Editing an antibody Fv against the IS3510f transposase

The target was the bacterial transposase for IS3510f, possibly a single domain of it: MSPEHSIDIFLGLDVGKSEHHACALDRDGNKVFDKPLPQLESELAGVFHQLQELGTVLVIVDQPNTIGALPIAVARDCGCEVGYLPGLAMRKAADLYPGRAKTDKRDAFIIADTEASRV

The starting Fv had a heavy chain (HC) and a light chain (LC), each numbered sequentially: VH: QVQLVQSGAEVRKPGASVTVSCKTSGYTFTSYKIVWVRQAPGQGLEWMGVIYPPNGNPYFAQKFKGRVTLTRDTSTSTVFMELSSLRSDDTAIYYCARTPPLIRLIPDDDYGDFWGQGTLVTVSS VL: DIVMTQSPLSLPVTPGEAASISCRSSQSLLFLEGDSFLDWYLQKPGQSPQLLIYLNSNRYTGVPHRFSGSGSGTEFTLKISRVEAEDVGVYYCMQNFHGRTFGQGTKVEIK

The predicted pose of the binder on its target:
């Protein structure tokens, strides 16, 4: 039995080579973070620590590959949960959001909002 | 107009507990974290913890884990700090303060930092 | 825990002089390009603390332009270009990278 439906904060990462686009939502859909994150361990940890003041954090990446390895490793070291949103699911979720062009910022929001809305 | 109004001064004996309330007004209570900071007489500022009002989750400074409880009542827009197992070196002014949930993400005139007036807690035998 | 060290701890000044307060952290507070998890507060005599500078160099609303913050990573400076009588009080740096830690404070007073 899972003791926690207790994810409080959903952080979506659209992973990139030098930086990631990140958006974090609470369970009520309030946006609590929406900025690029560099591919640097200390800066990632600082943001994860800030989010953990709000509750249990799930870090969600769109691609489970070597590009995402650093933020995943830092998230686990900080005690965050880690999840994946497969590319097909991401494309279907993106079709529900208005927008003329795909951007890394829009994609990070979609990742976080999709997981925060799941019940 | 944003206000944080704290409960009045308290006197306690060692070993007792104390609760300080912080009633907020003039803003959306669930949009901002509330931190607690204390200051012993003639000393500097010391952070105790923070609470996120939408879910009531607290996060404590390591020194105070196990002795501090933070709670909130969304219907009255009030946060409460309880410090247990009081010692004489817990004599201090206790402040509540409002901060944004995280670093400012979107410019907003109501992004401000606001402090309560402070509550003196005196612990003496 | 991240340790914050301020110097000097006492700073007597003549009105109109510049003042400079240093703050050093035991680890990097770097957040994003140009920002650090470092705030500056002033506590005037008999008052609650008030925010002066957030994220190292951003002046909080209503704070006079004579106050400026600079530095990066582990070393930070608050400058007051022309100290006025109303600037007396205790200045604190604070990190919020992981938890929150205040420096010891710097008491600024008119000599």
């Amino acid at each position: 039995m899972s003791p926690e439906h207790s994810i409080d904060i959903f952080l979506g990462l659209d992973v990139g080579k030098s930086e990631h686009h990140a958006c974090a939502l609470d369970r009520d859909g309030n946006k609590v973070f929406d900025k690029p994150l560099p591919q640097l361990e200390s800066e990632l940890a600082g943001v994860f620590h800030q989010l953990q003041e709000l509750g249990t954090v799930l870090v969600i990446v769109d691609q489970p590959n070597t590009i995402g390895a650093l933020p995943i490793a830092v998230a686990r070291d900080c005690g965050c949960e880690v999840g994946y949103l497969p590319g097909l699911a991401m494309r279907k979720a993106a079709d529900l959001y208005p927008g003329r062009a795909k951007t890394d910022k829009r994609d990070a929001f979609i990742i976080a909002d999709t997981e925060a809305s799941r019940v | 107009q944003v206000q944080l109004v704290q409960s009045g001064a308290e006197v306690r004996k060692p070993g007792a507990s104390v609760t300080v309330s912080c009633k907020t007004s003039g803003y959306t209570f669930t949009s901002y974290k509330i931190v607690w900071v204390r200051q012993a007489p003639g000393q500097g500022l010391e952070w105790m913890g923070v609470i996120y009002p939408p879910n009531g989750n607290p996060y404590f400074a390591q020194k105070f884990k196990g002795r501090v409880t933070l709670t909130r009542d969304t219907s009255t827009s009030t946060v409460f700090m309880e410090l247990s197992s009081l010692r004489s070196d817990d004599t201090a002014i206790y402040y509540c303060a409002r901060t944004p949930p995280l670093i400012r993400l979107i410019p907003d005139d109501d992004y401000g930092d606001f402090w309560g007036q402070g509550t003196l807690v005196t612990v003496s035998s | 825990d991240i340790v914050m060290t301020q110097s000097p701890l006492s700073l007597p000044v003549t009105p109109g002089e510049a003042a400079s307060i240093s703050c050093r952290s035991s680890q990097s507070l770097l957040f994003l390009e140009g920002d650090s998890f470092l705030d500056w507060y002033l506590q005037k005599p008999g008052q609650s603390p008030q925010l002066l500078i957030y994220l190292n160099s951003n002046r909080y609303t209503g704070v006079p332009h004579r106050f400026s913050g600079s530095g990066s990573g582990t070393e930070f400076t608050l400058k007051i270009s022309r100290v006025e009588a109303e600037d007396v009080g205790v200045y604190y740096c604070m990190q919020n990278f992981h938890g929150r830690t205040f420096g010891q404070g710097t008491k600024v007073e008119i000599k």

Every structure and outcome described here came from computational prediction, and no affinity was measured.

The first mutant had tryptophan in place of HC Tyr32 and isoleucine in place of LC Leu32, and it ranked higher than the start. Neither HC residue made steady target contact. The LC isoleucine kept leucine's packing on target Lys35 and Pro38 but exchanged Leu37 for Phe33, while LC Glu33 gained a salt bridge to target Lys35. That rearrangement may have helped, although neither edit was tested alone. This mutant became the working design.

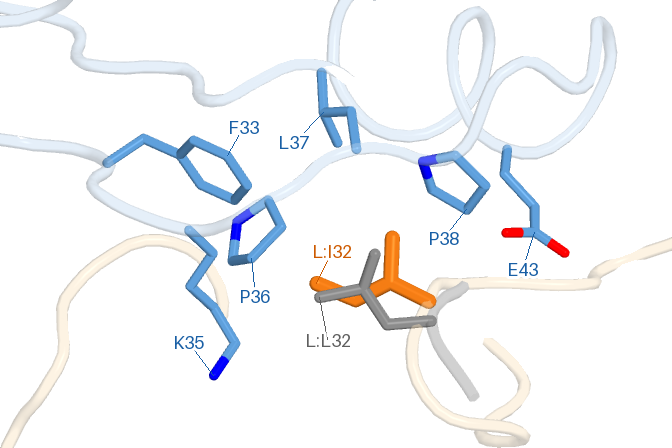
Isoleucine (orange) in place of LC Leu32 (gray), with target residues including Phe33, Lys35 and Pro38 in blue. In every panel, a dashed line is a polar contact in that particular model; a bond that most other predictions lack is treated as absent in the text.

Glutamate in place of HC Arg104, with histidine in place of LC Phe97, was disfavored by the calculation. Glutamate lay against target Phe33 and Lys35, where arginine had no steady partner. Histidine hydrogen-bonded to the target Ser42 backbone but gave up target His49. Meanwhile, HC Ile103 lost its packing on target Val32 and Phe33, and the LC Glu33 salt bridge disappeared. An acidic group may have disturbed that hydrophobic patch.

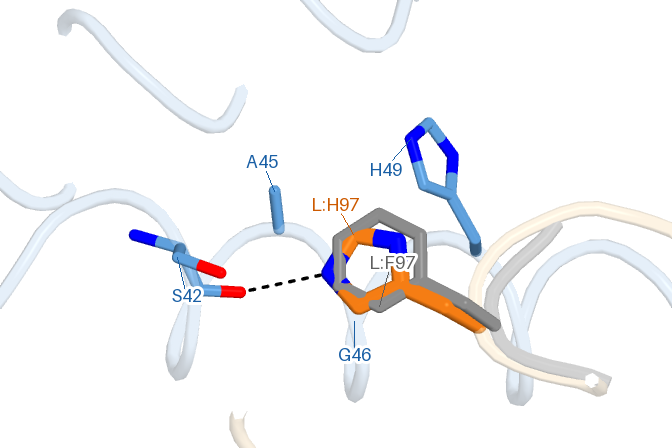
Histidine in place of LC Phe97, with target Ser42, Ala45, Gly46 and His49.

Pairing leucine in place of HC Lys33 with histidine in place of LC Phe97 left the ranking about level, and the working design stayed. Leucine kept the contact with target Leu54 but could not form lysine's salt bridge to target Glu53. Histidine bonded to the backbone of target Ser42 and Gly46. Its being tolerated here suggested that glutamate had contributed to the previous drop.

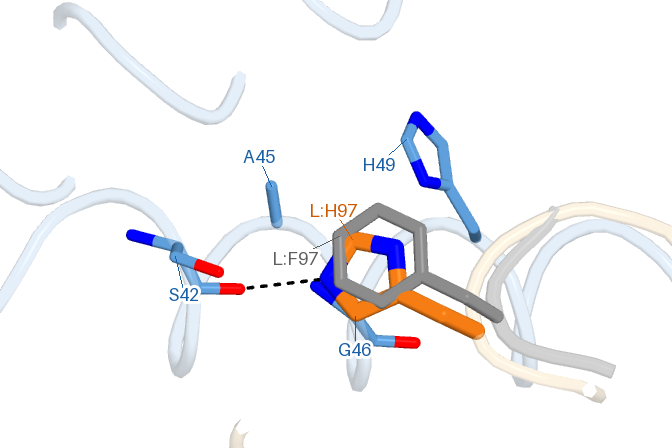
Histidine in place of LC Phe97, shown beside target Ser42, Gly46 and His49.

The calculation favored valine in place of HC Thr99 together with isoleucine in place of HC Pro101. HC position 99 had no steady contact before or after. Isoleucine, unlike proline, settled against target Val32 and Leu54, and HC Asn57 regained a hydrogen bond to the target Leu54 backbone. Covering those nonpolar side chains was a plausible source of the gain. Both edits entered the working design.

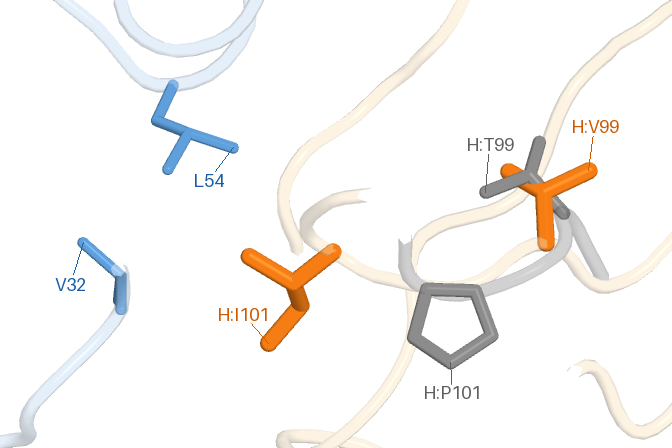
Isoleucine in place of HC Pro101 and valine in place of HC Thr99, with target Val32 and Leu54 and the old binder overlaid on the new pose.

The next mutant carried tryptophan in place of HC Tyr59, tyrosine in place of LC Asn96 and tryptophan in place of LC Phe97. It ranked about the same and was not kept. HC Trp59 still rested on target Glu53, and LC Tyr96 retained a bond to target Gln50 through its backbone, which needs no particular side chain. LC Trp97 spread farther along the target helix, reaching Ser42 and Ala45, yet the larger rings brought no net advantage.

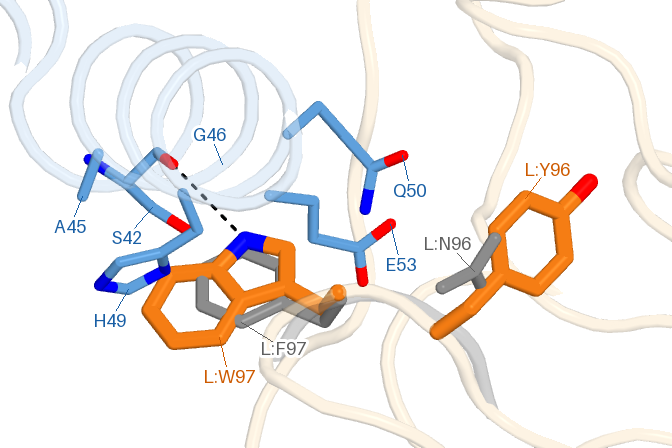
Tryptophan in place of LC Phe97 and tyrosine in place of LC Asn96, with target Ser42, His49 and Gln50.

With proline in place of HC Leu102 and threonine in place of LC Leu30, the design ranked lower. HC Leu102 had touched target Val32, Gln50 and Leu51, whereas proline reached only Gln50. Threonine made firmer contact with target Glu43. The lost hydrophobic packing, or proline's constraint on the loop, probably outweighed that addition.

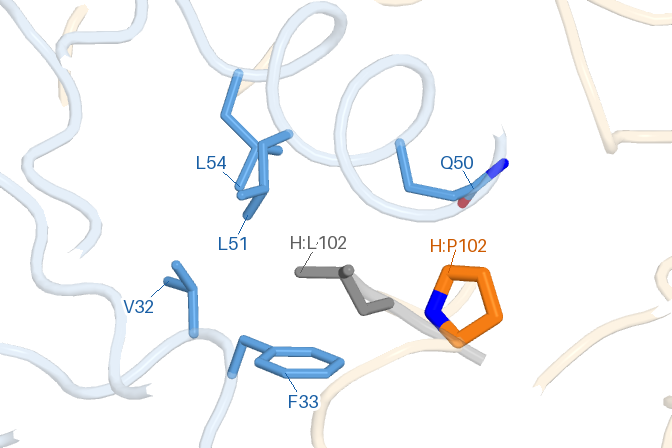
Proline in place of HC Leu102, with target Val32, Gln50 and Leu51.

Asparagine in place of HC Pro54, combined with histidine in place of LC Ile32, ranked far lower. Proline had only grazed target Asp26, while isoleucine had lain against target Phe33 and Lys35. The mutant could not be placed reliably on the target, so there were no new contacts to explain the fall. A polar histidine may have suited isoleucine's site poorly, but either edit could have been responsible.

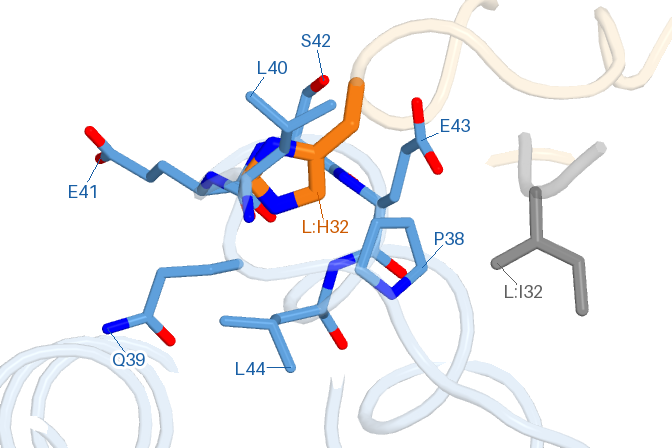
Histidine in place of LC Ile32, overlaid on the earlier design's pose, with target Pro38 through Leu44.

Proline in place of HC Ile101 and aspartate in place of HC Leu102 were disfavored as a pair. Proline only brushed target Val32 and Leu54, which isoleucine had covered. Aspartate kept target Val32 but lost Gln50 and Leu51. Shortening one side chain and charging the other likely weakened the modelled hydrophobic fit.

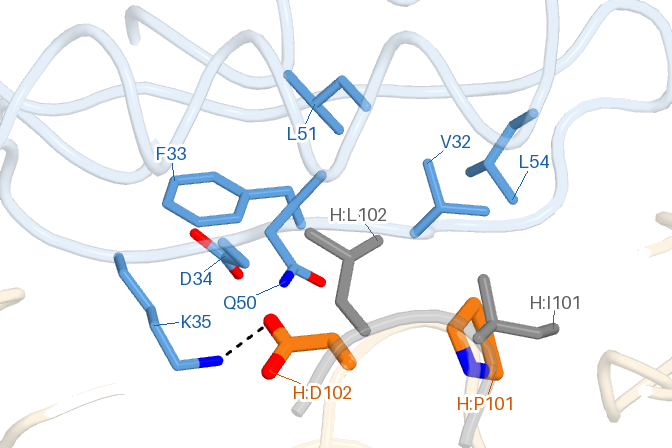
Aspartate in place of HC Leu102 and proline in place of HC Ile101, with target Val32, Gln50, Leu51 and Leu54.

A mutant with leucine in place of HC Lys33, lysine in place of HC Pro54 and lysine in place of HC Arg104 ranked higher. HC Lys54 formed salt bridges with target Asp26 and Asp28, an acidic loop that proline had scarcely reached, and HC Lys104 gained contact with target Val32. These gains may have outweighed the loss of the HC Lys33 bridge to target Glu53 and of hydrogen bonds to target Asp8 and Asp26. All three edits joined the working design, their separate contributions unresolved.

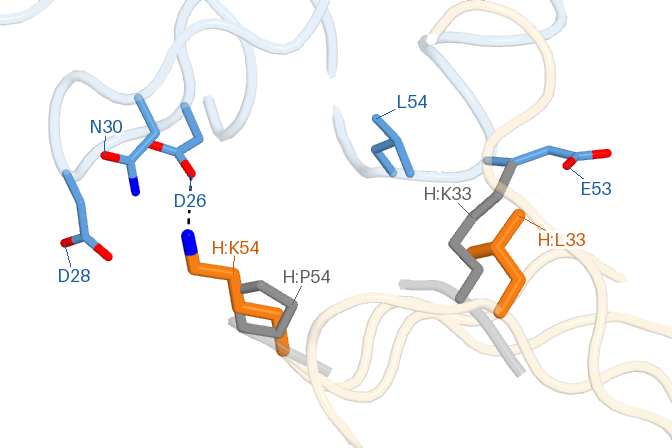
Lysine in place of HC Pro54 and leucine in place of HC Lys33, with target Asp26, Asp28, Glu53 and Leu54.

The calculation disfavored phenylalanine in place of HC Ile101 together with arginine in place of LC Phe97. The new HC ring touched target Leu54, as isoleucine had. Arginine bonded to the target Ser42 backbone, but the packing on target His49 and a backbone bond to target Gln50 were gone. HC Lys104 also left target Val32. Either the missing LC ring or the added HC bulk could have accounted for the decline.

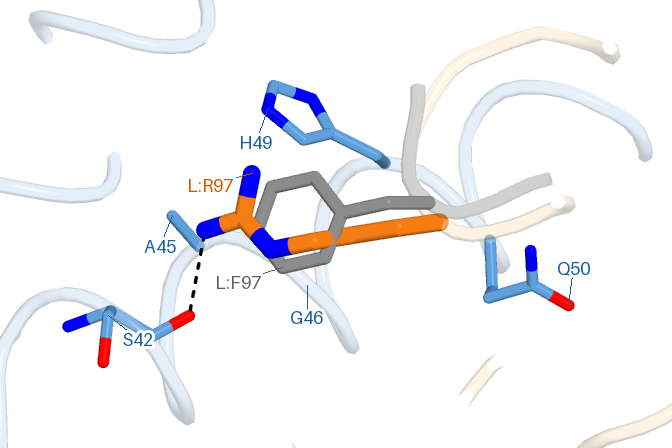
Arginine in place of LC Phe97, with target Ser42, Gly46, His49 and Gln50.

Proline in place of HC Lys54, histidine in place of LC Phe97 and aspartate in place of LC His98 made little difference to the ranking and were not adopted. Proline surrendered the bridges to target Asp26 and Asp28, while aspartate preserved the contact with target His49. Histidine bonded to target Ser42 and Gly46, and LC Ser28 also bonded to that serine. Those bonds may have offset the loss, or the bridges may have mattered less than they appeared to.

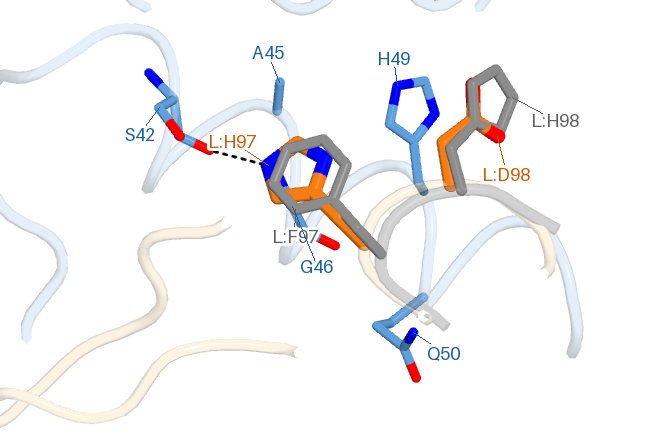
Histidine in place of LC Phe97 and aspartate in place of LC His98, with target Ser42, Gly46 and His49.

Tryptophan in place of HC Tyr52, arginine in place of LC Leu30 and tyrosine in place of LC Phe97 ranked roughly level with the working design, which was retained. Tryptophan kept target Leu54 and added Asp26, while arginine merely skimmed target Ser42 and Glu43. Tyrosine preserved phenylalanine's contacts and added hydrogen bonds to the backbone of target Ser42 and Gly46. Such bonds replace bonds to water, which may explain the lack of gain.

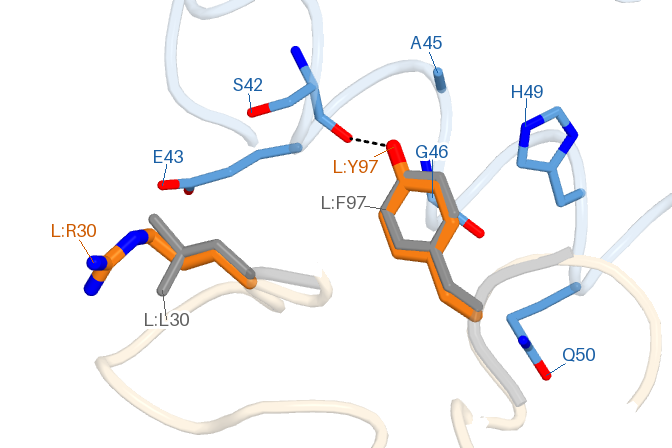
Tyrosine in place of LC Phe97 and arginine in place of LC Leu30, with target Ser42, Glu43, Gly46 and His49.

Phenylalanine in place of LC Ile32, with threonine in place of LC Phe37, was neither favored nor disfavored, and was set aside. The new ring kept isoleucine's contacts with target Phe33, Leu37 and Glu43 and extended to Lys35 and Val47. The small threonine lost the packing on target Gln50, so a gain and a loss may have cancelled.

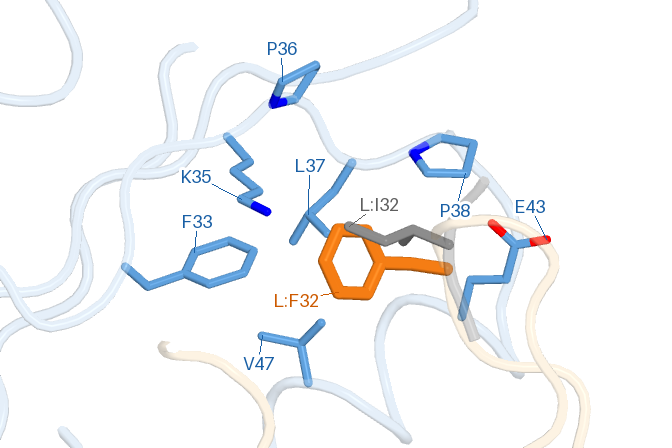
Phenylalanine in place of LC Ile32, with target Phe33, Lys35, Leu37, Glu43 and Val47.

With tyrosine in place of HC Asn57 and glutamine in place of LC His98, the ranking held about steady, and neither edit was kept. Tyrosine traded a hydrogen bond to the target Glu53 backbone for packing on that residue, still touching target Leu54 and Gly55. Glutamine met target His49 as histidine had.

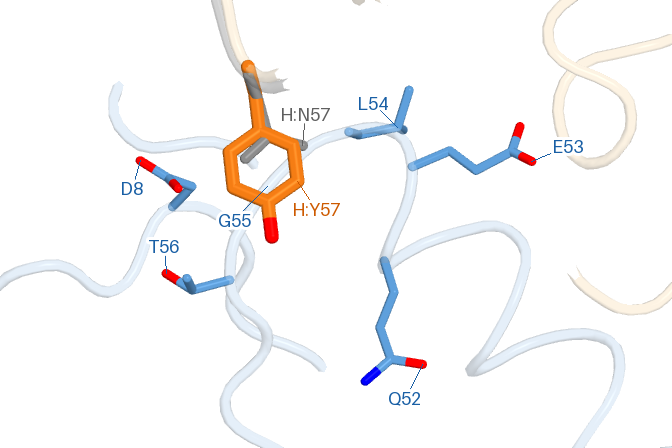
Tyrosine in place of HC Asn57, with target Asp8, Glu53, Leu54 and Gly55.

The best design was the ninth mutant, carrying HC Trp32, Leu33, Lys54, Val99, Ile101 and Lys104, plus LC Ile32. It ranked far higher than the start, with a confidently predicted interface.

Its sequence was: VH: QVQLVQSGAEVRKPGASVTVSCKTSGYTFTSWLIVWVRQAPGQGLEWMGVIYPKNGNPYFAQKFKGRVTLTRDTSTSTVFMELSSLRSDDTAIYYCARVPILIKLIPDDDYGDFWGQGTLVTVSS VL: DIVMTQSPLSLPVTPGEAASISCRSSQSLLFIEGDSFLDWYLQKPGQSPQLLIYLNSNRYTGVPHRFSGSGSGTEFTLKISRVEAEDVGVYYCMQNFHGRTFGQGTKVEIK

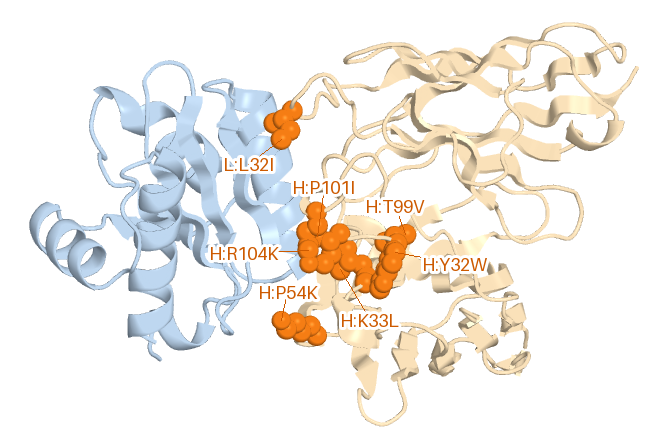
The final complex, with the target pale blue, the binder pale orange and side chains that differ from the start as orange spheres.

Taken together, the predictions favored hydrophobic cover for target Val32, Phe33, Leu37, Leu51 and Leu54, supplied by HC Ile101, HC Ile103 and LC Ile32, with leucine retained at HC position 102. Lysine at HC position 54 complemented target Asp26 and Asp28, though it was dispensable in one combination. Along the target helix, LC Arg100 paired with target Glu53, HC Asn55 and Asn57 bonded to the backbone, and LC position 97 accepted several aromatic rings against target Gly46.

The predictions disfavored mutants with proline or aspartate at HC 102, proline or phenylalanine at HC 101, glutamate at HC 104 or arginine at LC 97, and above all the pairing of HC Asn54 with LC His32. Each of these warnings came from combined edits. Mutants that added hydrogen bonds around target Ser42 never ranked higher, so the predictions gave more reason to preserve the hydrophobic packing than to add polar contacts there.